# Antibody Fv substitutions against a Solirubrobacter winged helix DNA-binding protein

The target is a winged helix DNA-binding protein from Solirubrobacter.

Target sequence: MAIEAILRAGRAAIDELHRRLAERGHPDVRPAHGYAFQAIGADGTTASALGERLNVTKQAAGQMVDELTRLGYVTREPDPADGRRRLVQLTPRGVDCLRASADVFEEIVAEWRARGDDVDAAVAALTGLTDLYGGALRPIW

Starting Fv, numbered sequentially along each chain: VH: EVQLQQSGPELVKPGASVKISCKASGYISTFDSSHWVKQSHGKSLEWVGYTRSFFLGKGYNQKFKSKATLTLDNSSRTAYMELRSLTSEDSAVYYCVRQSGFFWLFGKLYWGQGTTLTVSS VL: DIKMTQSPSSMYASLGERVTITCKASQGISQAFSWFQQKPGKSPKTLIYRDDDLMDGVPSRFSGSGSGQDYSLTISSLEYEDMGIYYCLQASRYPLTFGAGTKLELK

All structures and outcomes here are computational predictions, untested by experiment.

## Mutant 1: VH L105F

VH L105F, in CDR-H3, is predicted to be neutral. Neither the starting Fv nor the mutant is placed reliably on the target, so leucine and phenylalanine cannot be compared by their contacts. The starting Fv remains the working design.

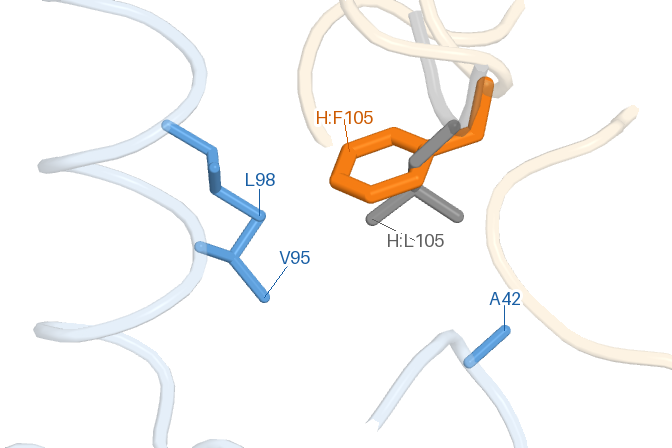
VH L105F near target A42, V95 and L98, with the old side chain gray, the new one orange and target residues blue. These views use one predicted model apiece and draw its polar contacts as dashes; the description keeps to bonds found in a majority of the models.

## Mutant 2: VH F31G, F54A, F102P and VL Q31D

Combining VH F31G, F54A and F102P with VL Q31D ranks lower than the working design. Each heavy-chain CDR loses an aromatic ring, and CDR-L1 gains a negative charge. With the docking still uncertain, no contact explains the decline, and none of the substitutions is kept.

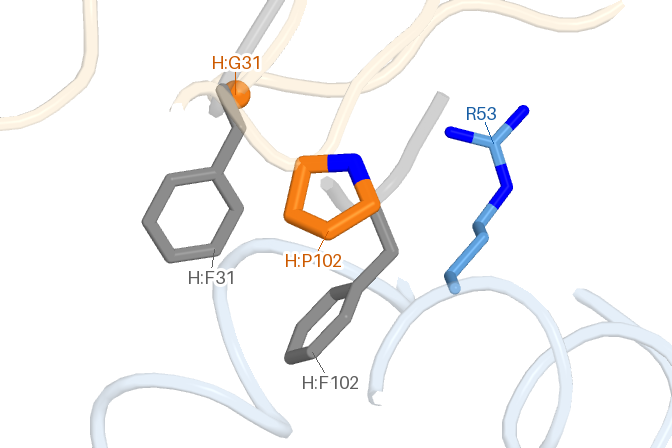
VH F102P and F31G with target R53, the old binder overlaid on the new pose.

## Mutant 3: VL D53R

VL D53R comes out ahead in the prediction and becomes the working design. The Fv now takes up a defined position, with the new CDR-L2 arginine forming salt bridges to target D103 and E106. These acidic helix residues would be expected to repel aspartate, so the charge reversal probably explains the gain.

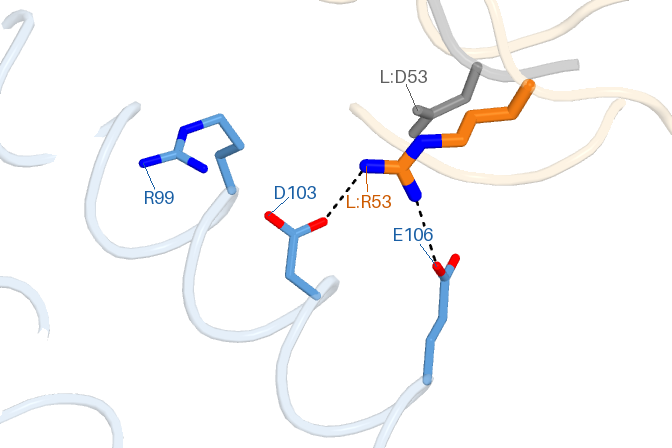
VL D53R with target R99, D103 and E106.

## Mutant 4: VH Y50M

VH Y50M scores about level with the working design. The CDR-H2 tyrosine only grazes target D43, and methionine makes no persistent contact, suggesting that this position contributes little. Elsewhere, VH F103 gains packing against target Q38 and VL R50 a hydrogen bond to the target R99 backbone, without net benefit. Tyrosine stays.

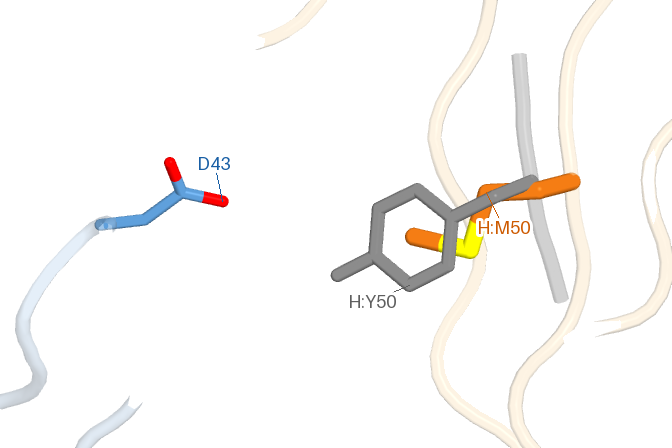
VH Y50M beside target D43.

## Mutant 5: VL S92F

VL S92F is predicted to be beneficial and is carried forward. Local contacts do not explain this, since serine and phenylalanine at this CDR-L3 position both just brush target A42. The gains are in the other chain: VH Y27 packs against target T127, and VH W104 hydrogen-bonds to the target Q38 backbone. The ring may act indirectly, by adjusting how the Fv sits.

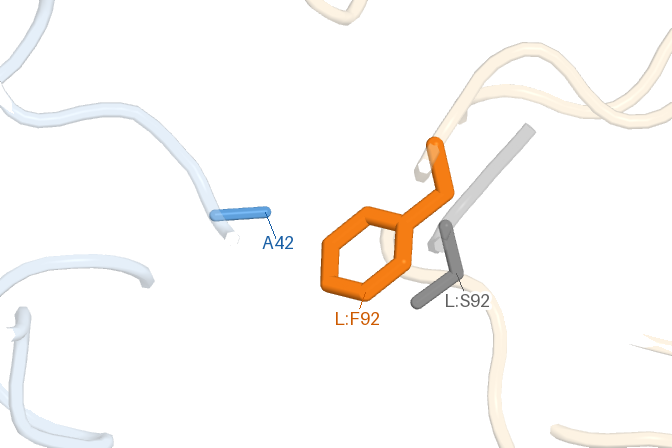
VL S92F beside target A42.

## Mutant 6: VL Y94T

With VL Y94T, the Fv is expected to be a stronger binder. Tyrosine in CDR-L3 makes only glancing contact with target D43, whereas threonine packs against this loop residue and hydrogen-bonds to it through both side chain and backbone. The shorter side chain plausibly lets the loops approach while placing a hydroxyl near the aspartate. VH F54 also gains contact with target P139. Threonine joins the working design.

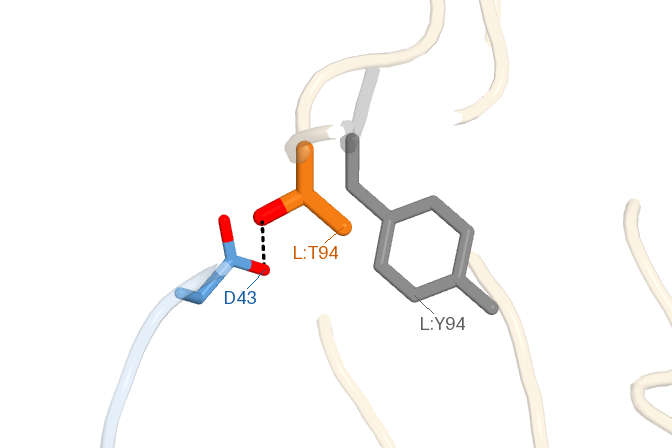
VL Y94T beside target D43.

## Mutant 7: VL R50I

VL R50I scores below the working design. The CDR-L2 arginine forms salt bridges with target D103 and E106, while isoleucine has no lasting contact, which again points to a need for positive charge here.

The heavy-chain contacts also shift. VH Y50 engages target D43 and VH W104 reaches target A42, but VH W104 loses packing and a hydrogen bond at target Q38, and VH F102 leaves target L137. Arginine is retained.

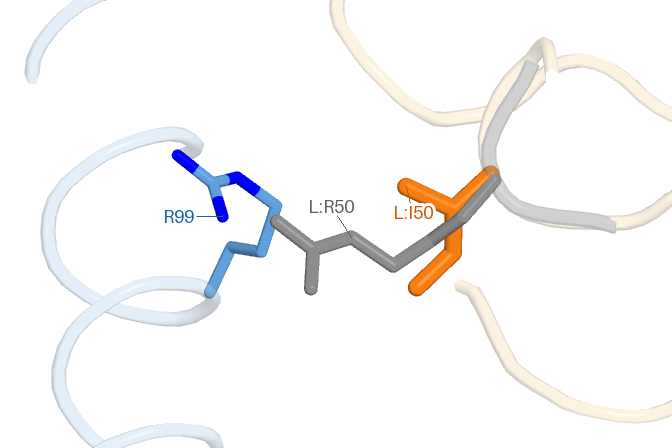
VL R50I with target R99, the old binder overlaid on the new pose.

## Mutant 8: VH F103Y

The prediction marks VH F103Y as deleterious. The CDR-H3 phenylalanine lies against a largely nonpolar helical surface formed by target L98, S101, A102 and F105. Tyrosine keeps these contacts and adds target Q38, but its hydroxyl shows no hydrogen bond. Crowding, or burial of an unpaired polar group, could account for the decline. The substitution is dropped.

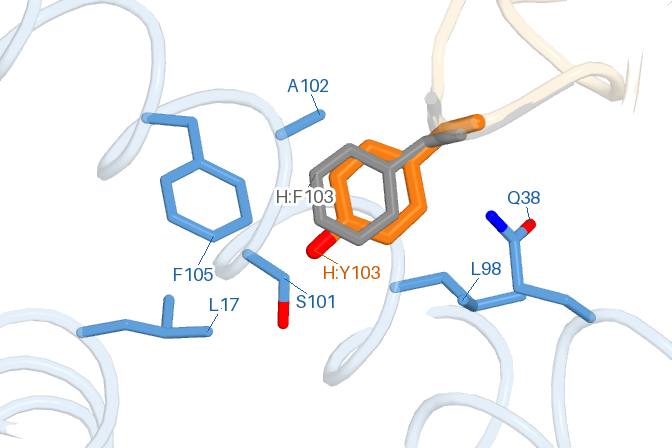
VH F103Y among target Q38, L98, S101, A102 and F105.

## Mutant 9: VH F102P, F103V, W104I and VL S30Y

The set of VH F102P, F103V, W104I and VL S30Y ranks higher and becomes the working design. In CDR-H3, smaller nonpolar residues replace a run of aromatics. VH P102 keeps the backbone hydrogen bond to target Q38 and packing on target F105, but gives up target Y35 and L137. VH V103 trades target S101 for Q38 while holding L98, A102 and F105. VH I104 loses the tryptophan side chain's hydrogen bond, keeps its own backbone bond to target Q38 and its packing on Q38 and G41, and adds target L98.

In CDR-L1, serine scarcely reaches target V95, whereas VL Y30 packs against both target P92 and V95. Elsewhere, VH F54 meets target A39, VH F106 meets target V95, and VL Q31 hydrogen-bonds to target R99, while VH T30 loses its bond to the target L137 backbone.

A more compact CDR-H3 may seat the neighboring loops better, but no single substitution can be credited. VH F102P also appears in the lower-ranking mutant 2, on a different background.

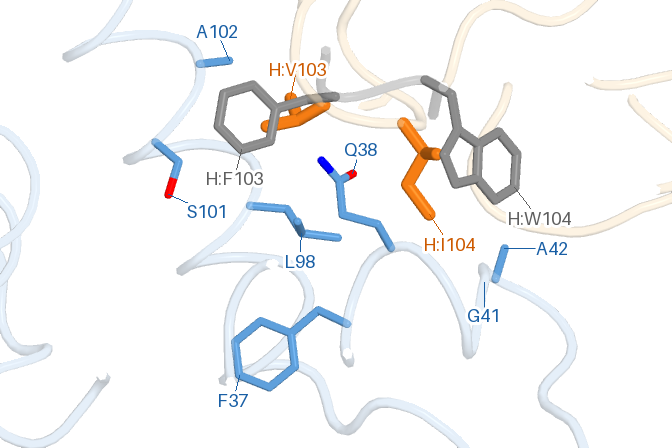
VH F103V and W104I among target F37, Q38, G41, A42, L98, S101 and A102.

## Mutant 10: VH T30V, P102I and VL Q31S, T94S

Together, VH T30V, VH P102I, VL Q31S and VL T94S come out behind in the prediction. The new heavy-chain residues preserve their predecessors' contacts: VH V30 with target L137, and VH I102 with target Q38 and F105. VL S31 still touches target R99 but loses the hydrogen bond, and VL S94 loses both bonding and packing at target D43.

VH I104 also loses target G41 and L98, while VH F54 and F55 gain target Q38 and Y35, respectively. The missing light-chain hydrogen bonds are a plausible cause, though not an isolated one. The working design is unchanged.

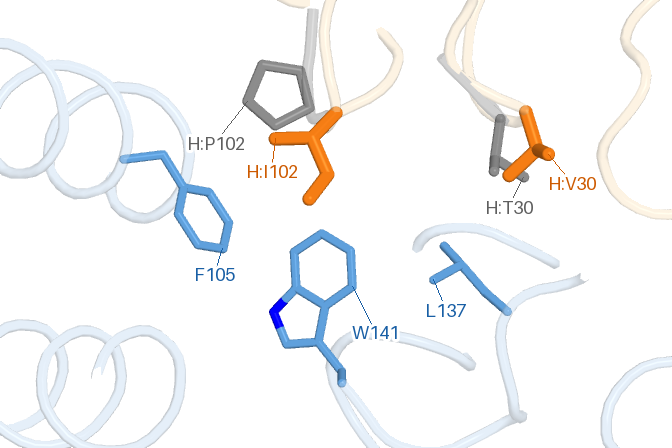
VH P102I and T30V with target F105, L137 and W141.

## Mutant 11: VH R52Y

VH R52Y leaves the ranking essentially unchanged. The CDR-H2 arginine has no stable target contact, while tyrosine hydrogen-bonds to the target Q38 backbone. VH F54 also gains packing on that residue, but VH V103 loses target F105, so the changes may cancel. The substitution is not adopted.

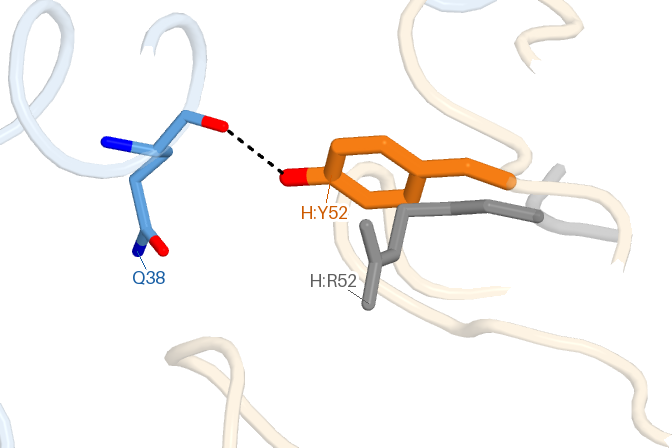
VH R52Y beside target Q38.

## Mutant 12: VH F55Y, V103T, L105R and VL Y49L

The mutant carrying VH F55Y, V103T, L105R and VL Y49L scores far below the working design. VH Y55 adds a hydrogen bond to target R53 but loses packing on target E52. VH T103 brings a hydroxyl to the nonpolar patch, exchanging target Q38 and A102 for S101. VH R105 keeps target A42 and bonds to the target G41 backbone. In the framework, VL L49 loses the tyrosine's hydrogen bond and packing with target E106.

Nearby, VL Q31 loses its bond to target R99, and VL R50 its packing on target R99 and A102. New hydrogen bonds from VH Y50 to target D43 and from VL R93 to the target L90 backbone do not compensate. A loosened grip on the helix bearing target R99 and E106 may explain the fall, although the individual effects cannot be separated. The whole set is discarded.

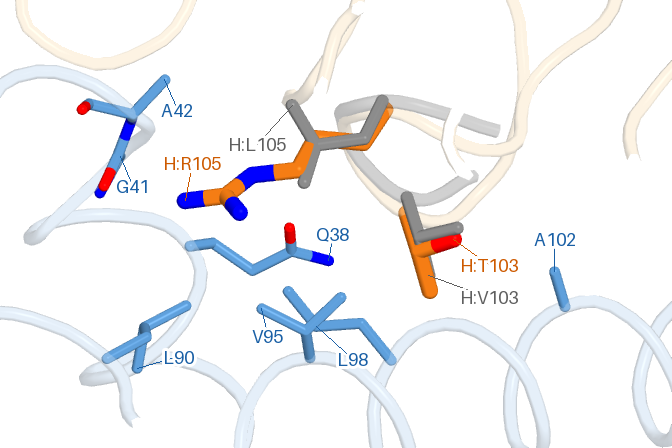
VH V103T and L105R with target Q38, G41, A42, L90, V95, L98 and A102.

## Mutant 13: VL F92Y

A neutral result is predicted for VL F92Y. Phenylalanine at this position now packs against target V95, and tyrosine does the same, so the hydroxyl appears tolerated but unused. VH L105 loses contact with target A42. The working design keeps phenylalanine.

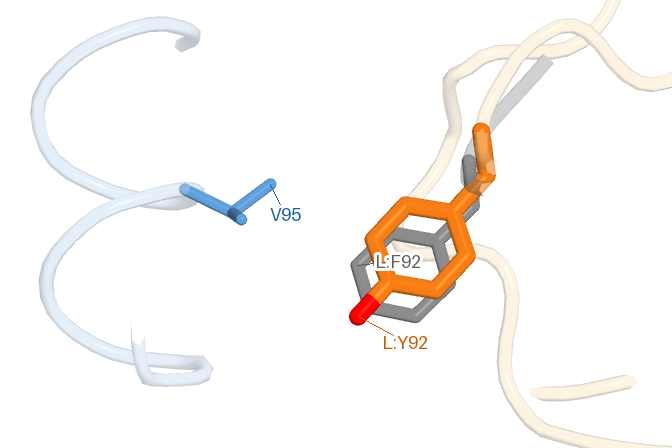
VL F92Y beside target V95.

## Mutant 14: VH V103W

VH V103W is expected to give a weaker binder. Tryptophan keeps valine's contacts with target Q38, L98, A102 and F105 and adds S101. However, target L98 loses contact with VH I104, while VH L105 gains target V95 and L98. The bulky ring may displace its CDR-H3 neighbors, consistent with the limited room suggested by tyrosine. Valine is retained.

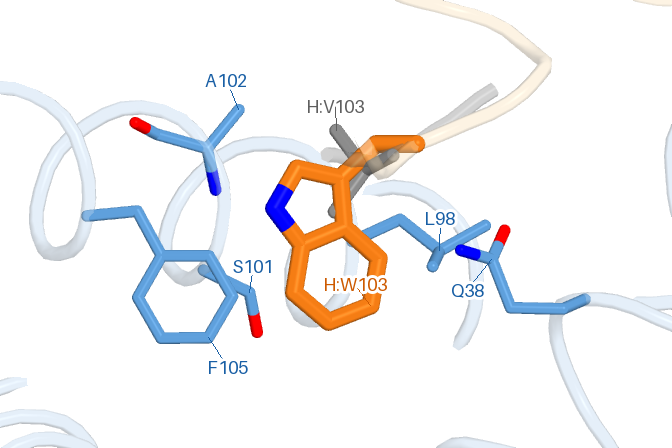
VH V103W among target Q38, L98, S101, A102 and F105.

## Final design and target preferences

Mutant 9 is the best design overall, ranking far above the starting Fv with a confidently predicted interface. It carries VH F102P, F103V and W104I, and VL S30Y, D53R, S92F and Y94T.

Final sequence: VH: EVQLQQSGPELVKPGASVKISCKASGYISTFDSSHWVKQSHGKSLEWVGYTRSFFLGKGYNQKFKSKATLTLDNSSRTAYMELRSLTSEDSAVYYCVRQSGPVILFGKLYWGQGTTLTVSS VL: DIKMTQSPSSMYASLGERVTITCKASQGIYQAFSWFQQKPGKSPKTLIYRDDRLMDGVPSRFSGSGSGQDYSLTISSLEYEDMGIYYCLQAFRTPLTFGAGTKLELK

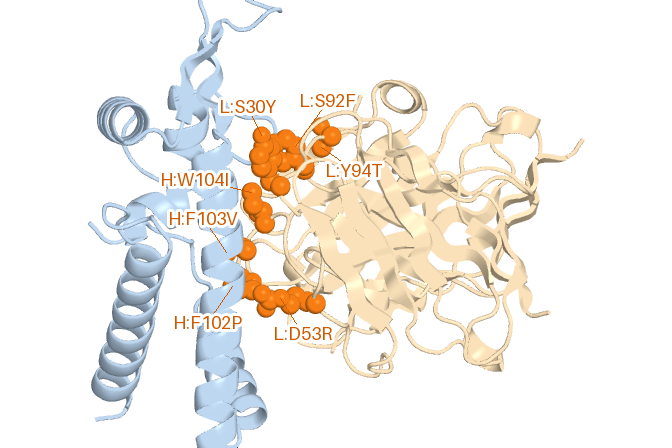
The final complex, with the target pale blue, the binder pale orange and side chains that differ from the start shown as orange spheres.

The predictions favor positive charge opposite target D103 and E106, supplied by arginines at VL 50 and 53, with VL Y49 hydrogen-bonding alongside. They favor nonpolar packing on target L98, A102 and F105, provided by the compact VH P102, V103 and I104, where backbone hydrogen bonds also hold target Q38. Aromatics at VL 30, VL 92 and VH 106 cover target V95, while VL T94 and Q31 supply polar partners for target D43 and R99.

Further out, VH F54 and F55 pack against target R53, and VH R77 pairs with target D131, though their contributions are not isolated. The predictions argue against acidic or aliphatic replacements for the CDR-L2 arginines and against tyrosine or tryptophan at VH 103. Less certainly, they disfavor threonine at VH 103 and trimming VL Q31, Y49 or T94 in ways that remove their hydrogen bonds.